User: My target is a secretion system C-terminal sorting domain-containing protein from Flavipsychrobacter stenotrophus, possibly just one domain of it.

Target: MNDVTIIPNPAHNIISVQVTNSNTNGTVELINTIGQLVGKQAISSGTTSMDISALPTGLYIAVVHVNGAMVVKKVQKL

Starting nanobody: EVQLVESGGGLVQAGGSLGLSCSASGLISSLIFTGWYRQAPGKQREFVARINRIGDTNYADTVKGRFTISRDNAKNTVYLQMNSLKPEDTAVYYCSSLDNLFRLYWGQGTLVTVSS

Backbone model:
């Protein structure tokens, strides 16, 4: 299985989404607590960065699609 | 806990239409979104469409303009209307939901076969 790491968490402005297997393409979608999509980024070579500086402070959900799997991570925005 | 049951799969000719249903039961008030994923033979599972609690929808680029996701709150059912079907839409279609504790639920899948 692919492990997904999101750093920093908590985060102020930028998060890095990293997949252990670096040969992967995929997507990350950032969703607020009512289910609205607030960010989307392609993953190339197992990593991507998302600028979250414009998002309100609060809890978000990162839905990561990679290698046929869906991985869900909490993201705390400061 | 939430249970999801898909229905509506079958064989359809290219260019045709098919409607899928996903019935939810259990603690459905906790769900943040419900959506559809599909897995074609020899391919990885991929996102198809999602609808959230307030009715916002999101679609994969490969299905935009052909597929429509909708919800009937009275029946606790999410629908996927699939139009202009192509052989490459052949897959097992899975319903999935995420709850407010960020737990994922999956249905058992329903097979859609599109013949050329």
């Amino acid at each position: 299985m692919n492990d997904v790491t999101i750093i920093p968490n908590p985060a102020h402005n930028i998060i890095s989404v990293q997949v252990t297997n670096s040969n992967t393409n995929g997507t990350v979608e950032l969703i607020n607590t009512i289910g609205q999509l607030v960010g989307k980024q392609a993953i190339s070579s197992g990593t991507t960065s998302m600028d979250i500086s414009a998002l309100p402070t609060g809890l978000y959900i990162a839905v990561v699609h990679v290698n046929g799997a869906m991985v869900v991570k909490k993201v705390q925005k400061l | 806990e939430v249970q999801l049951v898909e229905s509506g799969g079958g064989l359809v000719q290219a260019g045709g239409s098919l409607g899928l249903s996903c019935s939810a039961s259990g603690l459905i008030s906790s769900l943040i979104f419900t959506g559809w994923y599909r897995q074609a033979p020899g391919k990885q599972r991929e996102f198809v469409a999602r609808i959230n609690r307030i009715g916002d929808t999101n679609y994969a680029d490969t299905v935009k303009g052909r597929f429509t996701i909708s919800r009937d709150n009275a029946k606790n059912t999410v629908y996927l209307q699939m139009n202009s079907l192509k052989p490459e839409d052949t897959a097992v279609y899975y319903c999935s939901s995420l709850d407010n504790l960020f737990r994922l639920y999956w249905g058992q899948g329903t097979l859609v076969t599109v013949s050329s």

Where is the site?

Model: It spans target strands bearing hydrophobic I31, I61, V63, M70 and V72 alongside E29 and H65, plus loops around G35 and G68. All structures and binding changes here are computed, not measured. Numbering is sequential along each chain, and every substitution is in the binder.

User: Is I54→V + N58→Q + F102→L predicted to be the better binder?

Model: Yes, predicted better, so it becomes the current lead. Binder L102 trades target L59 for V72 while keeping I61 and K74. Binder Q58 still rests on target L37, and the shorter V54 only grazes target I34 and Q36. Leucine may fit the strands better, though no substitution is isolated.

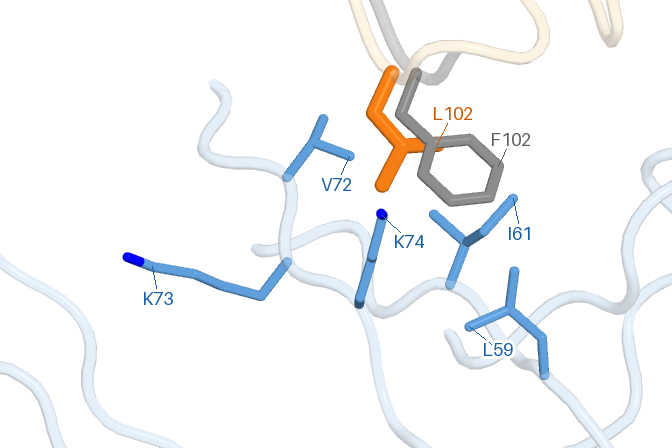
F102→L by target I61, V72 and K74, with the old side chain gray, the new orange and the target blue. In every panel, a dashed line is a polar contact in that particular model; some don't hold up in repeat predictions, and the text doesn't count them.

User: Would R53→G + V54→L + L104→D lose grip on the target?

Model: Yes, its predicted grip loosens. Position 53 loses a faint contact with target I34, while leucine 54 settles against target I34 and Q36. Aspartate 104 puts a charge against hydrophobic target M70, plausibly the main cost.

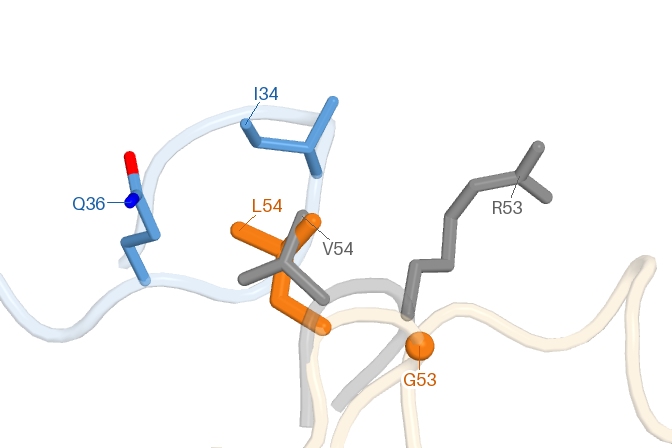
V54→L and R53→G beside target I34 and Q36.

User: I32→L + D56→Y + S96→W would impair recognition. True?

Model: True, predicted recognition is greatly impaired. The new tyrosine hydrogen-bonds to target Q36 and the tryptophan presses on target M70, but leucine 32 withdraws from the loop. The binder shifts, breaking its R50 salt bridge to target E29. The added bulk may force that move.

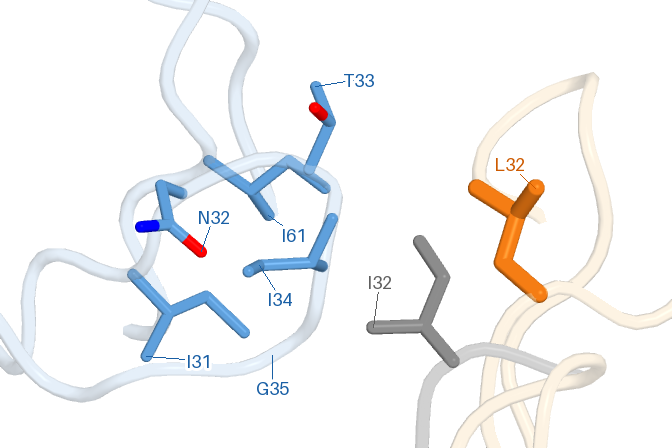
I32→L near target I31, I34 and I61.

User: Would V54→L + T57→A + S96→A be worth keeping?

Model: Yes, predicted binding improves, making this the current lead. Leucine 54 lies against target I34 and Q36, which valine scarcely reached, and binder L104 gains target V72. Neither alanine makes much contact. The longer reach may help, though V54→L also appeared in a losing mutant.

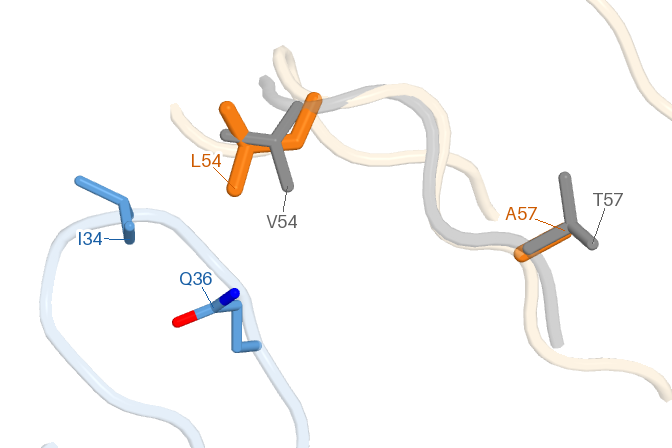
V54→L and T57→A with target I34 and Q36.

User: Is binding preserved, improved or reduced following F33→I + N52→I + R53→V?

Model: Sharply reduced in the prediction, with no reliable placement. In the current lead, binder F33 covers target I31, and binder N52 hydrogen-bonds to the backbone of target G35. Isoleucine's side chain cannot make that bond, which may contribute.

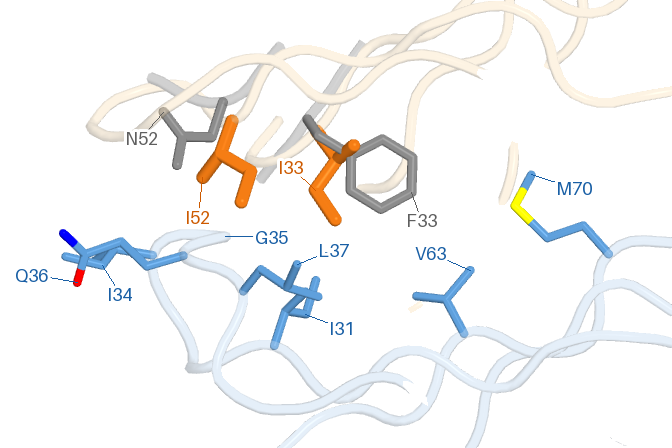
N52→I and F33→I laid onto the earlier pose, near target I31 and G35.

User: Is R50→K + L102→F + L104→S predicted to bind better?

Model: No, predicted worse. Lysine keeps the salt bridge to target E29, but phenylalanine swaps target V72 for L59. Serine also gives up V72 and barely reaches target M70, so thinner hydrophobic coverage is a likely cause.

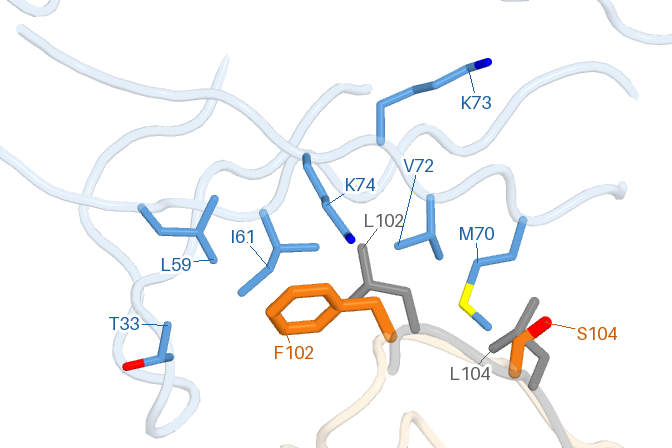
L102→F and L104→S by target L59, M70 and V72.

User: Would N52→S + Q58→Y + L98→I lose grip?

Model: Yes, its modelled grip loosens greatly, and no dependable pose emerges. The original residues contact target G35, L37 and V72, respectively. Serine may be too short for asparagine's backbone hydrogen bond, but any of the three could be responsible.

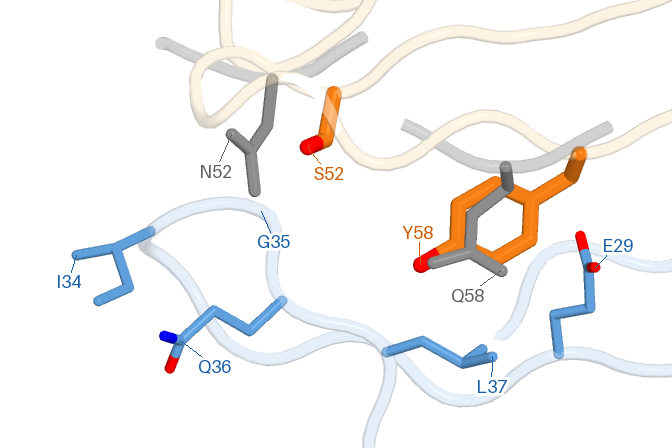
N52→S and Q58→Y near target G35 and L37.

User: F33→D + R50→Y + L54→Q would impair recognition. True?

Model: True, predicted recognition suffers badly, leaving the pose uncertain. The mutant removes the positive partner of target E29, replaces the ring on target I31 with an acid, and makes position 54 polar. Charge pairing and hydrophobic packing probably both suffer.

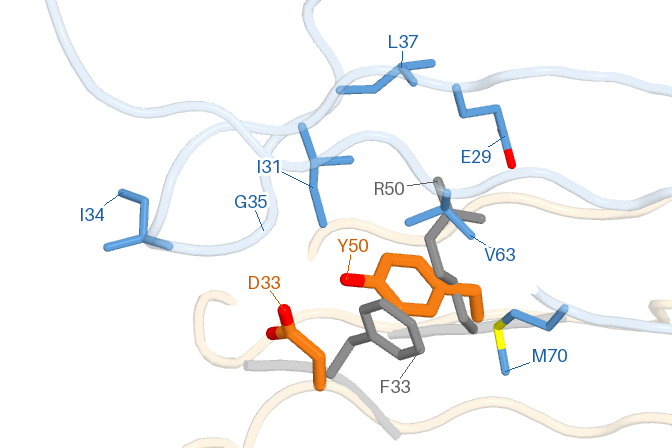
R50→Y and F33→D laid onto the earlier pose, near target E29 and I31.

User: Is R53→G + L104→I worth adopting?

Model: Yes, computed binding improves, and this is now the current lead. Glycine sacrifices only a glancing contact with target I34, while isoleucine covers target M70 and V72 as leucine did. These similar contacts don't explain the gain.

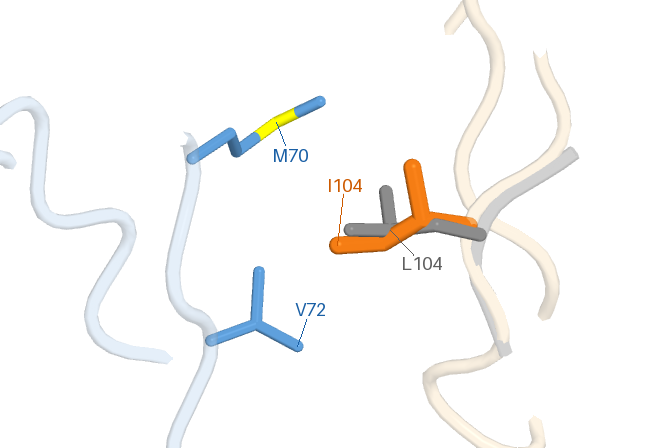
L104→I against target M70 and V72.

User: Does Q58→T + L102→F + I104→L preserve, improve or reduce binding?

Model: It greatly reduces predicted binding. Threonine loses target L37, and phenylalanine again exchanges target V72 for L59. Leucine 104 keeps the same partners. The lost packing may matter, although the effects cannot be separated.

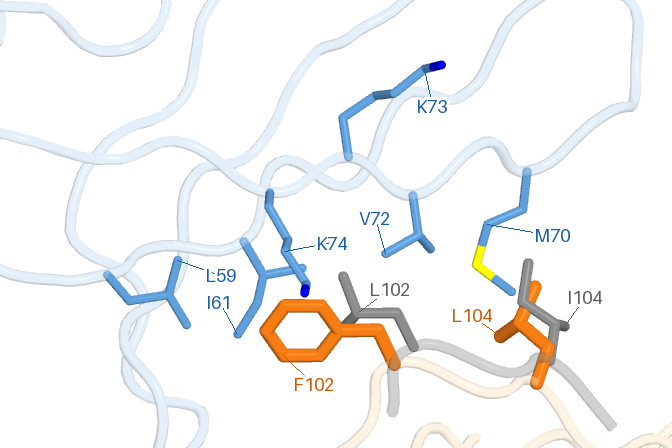
L102→F and I104→L by target L59, M70 and V72.

User: Is I32→L + L98→R + L102→P predicted to be the better binder?

Model: No, predicted far worse, without a trustworthy pose. Binder L98 and L102 both sat against target V72. Arginine would bring charge to that hydrophobic patch, and proline could distort the binder's CDR3 loop.

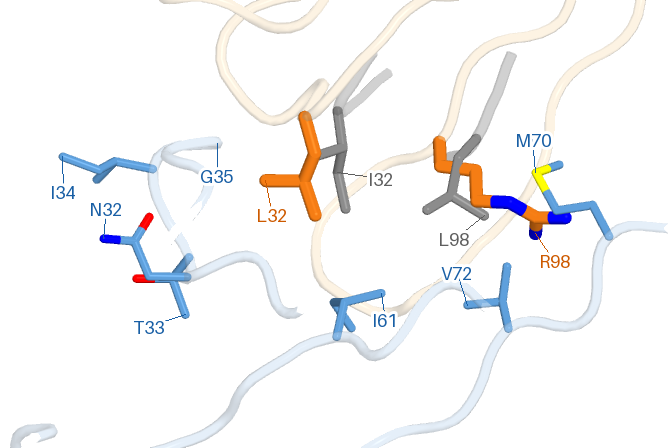
I32→L and L98→R near target I34, I61 and V72.

User: Would R50→V + L54→F loosen the binder's hold?

Model: Yes, its predicted hold is much weaker and its placement unclear. Valine cannot replace arginine's salt bridge to target E29, and phenylalanine may be too bulky where leucine met target Q36.

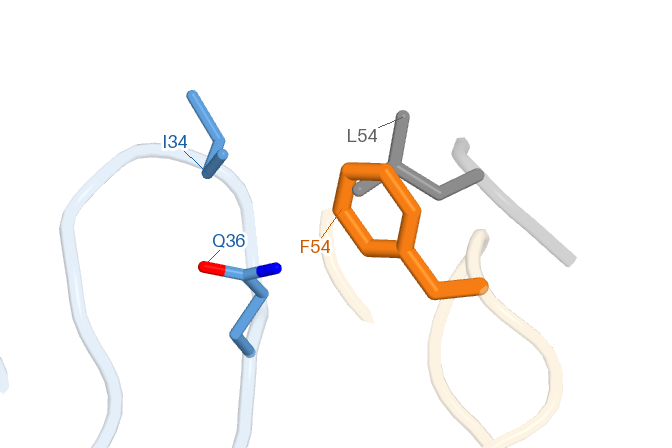
L54→F beside target I34 and Q36.

User: R50→Q + L102→Q + I104→D would impair recognition. True?

Model: True, severely so in the prediction, which finds no convincing arrangement. Position 50 loses the charge that paired with target E29, while polar side chains replace those covering target I61, M70 and V72. Both changes probably hurt.

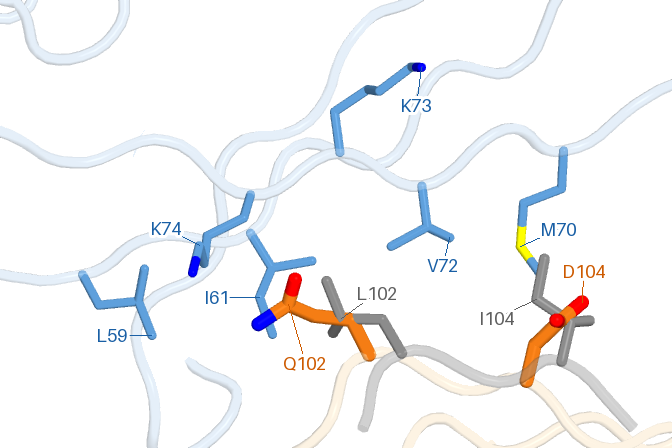
L102→Q and I104→D by target I61, M70 and V72.

User: Would I32→L + Q58→K be worth keeping?

Model: No, predicted binding declines steeply. Leucine settles on target I34, replacing isoleucine's light touches across that loop and the neighbouring strands. Lysine meets target L37 as glutamine did. The contacts don't account for so large a drop.

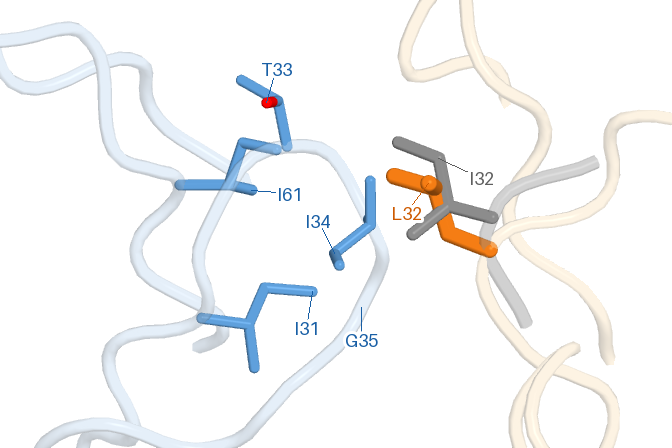
I32→L near target I31, I34 and I61.

User: Is binding preserved, improved or reduced with I32→V + L98→F?

Model: Predicted binding is greatly reduced, with no settled pose. Phenylalanine may crowd target V72 where leucine fitted, and valine shortens a side chain that skimmed the target loop.

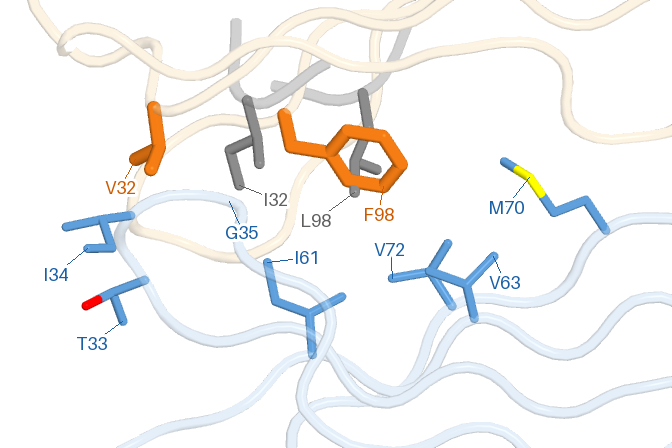
I32→V and L98→F near target I34, I61 and V72.

User: Is R50→K + N52→V + L98→N predicted to bind better?

Model: No, predicted far worse. The binder shifts, although lysine still pairs with target E29. Valine lacks asparagine's hydrogen bond to target G35, position 98 leaves target V72, and binder F33 comes off target I31. The salt bridge alone seems insufficient.

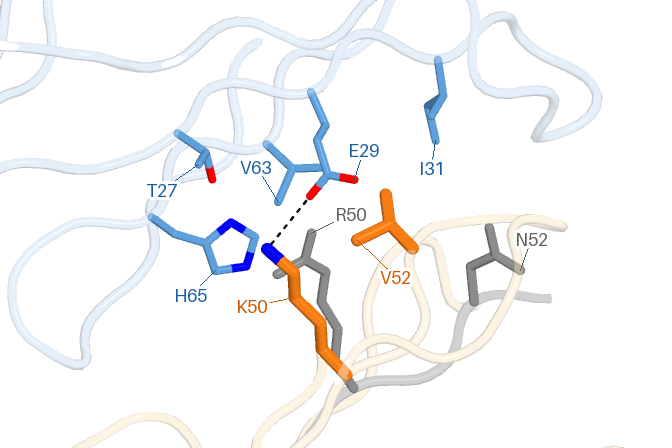
N52→V and R50→K near target E29, V63 and H65, with the old binder laid onto the new pose.

User: Would I32→M + R50→D + L54→V lose grip?

Model: Yes, its computed grip loosens greatly. Methionine gains packing against target T33 and I61, and valine retains target Q36. Aspartate hydrogen-bonds to target H65 but sits near target E29, probably turning attraction into repulsion.

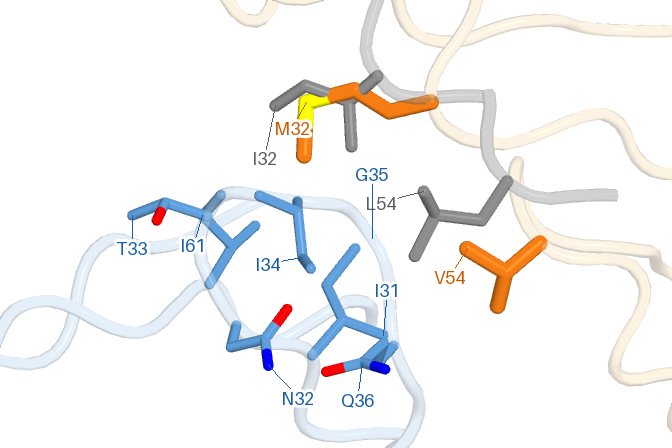
I32→M and L54→V by target T33, Q36 and I61.

User: Is D56→F + A96→P + L98→A worth adopting?

Model: No, predicted binding falls sharply, and the pose is unresolved. Alanine probably cannot reach target V72 as leucine did, and proline may disturb the binder's backbone. Positions 56 and 96 had only brushed the target.

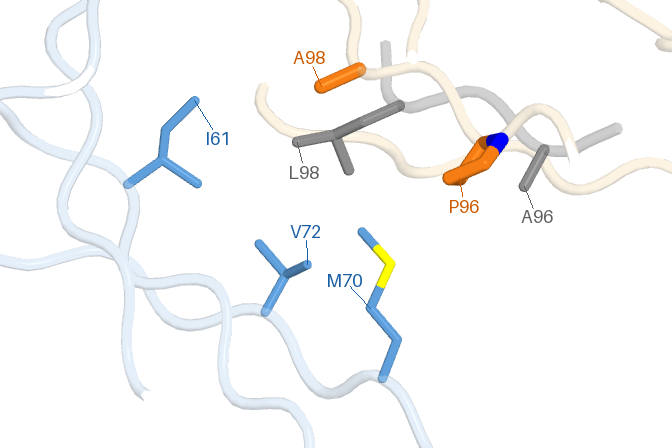
A96→P and L98→A near target M70 and V72.

User: Which design is best overall?

Model: The current lead, carrying R53→G + I54→L + T57→A + N58→Q + S96→A + F102→L + L104→I. It is predicted to bind far better than the start, with a confidently modelled interface.

Its sequence: EVQLVESGGGLVQAGGSLGLSCSASGLISSLIFTGWYRQAPGKQREFVARINGLGDAQYADTVKGRFTISRDNAKNTVYLQMNSLKPEDTAVYYCASLDNLLRIYWGQGTLVTVSS

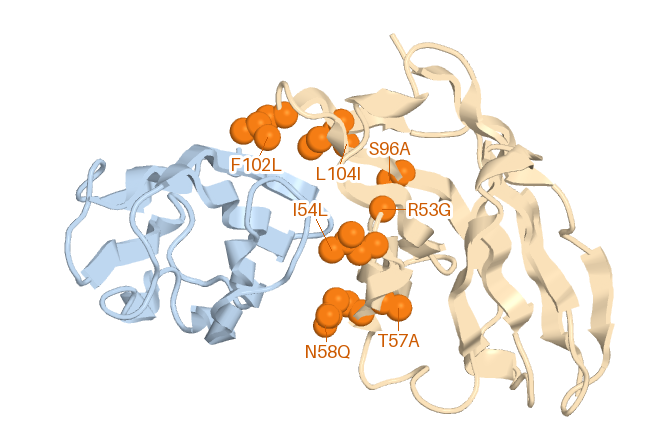
The final complex, with the target pale blue, the binder pale orange and side chains that differ from the start as orange spheres.

User: What does this target want from a binder?

Model: The predictions favor medium-sized aliphatic side chains over target I61, M70 and V72, supplied by binder L98, L102 and I104. Binder aromatics F33, Y37, F47 and W106 extend that coverage across target I31, V63, H65 and M70.

They also favor two polar anchors: binder R50 pairing with target E29, and binder N52 hydrogen-bonding to the backbone of target G35. Nearby, binder L54 and Q58 are long enough to rest on target Q36 and L37.

They disfavor an acid facing target E29, polar or charged residues on the hydrophobic patch, and phenylalanine at binder position 102. Every mutant altering binder I32, R50, N52 or L98 is predicted worse, though each carried other substitutions, so these preferences remain inferences.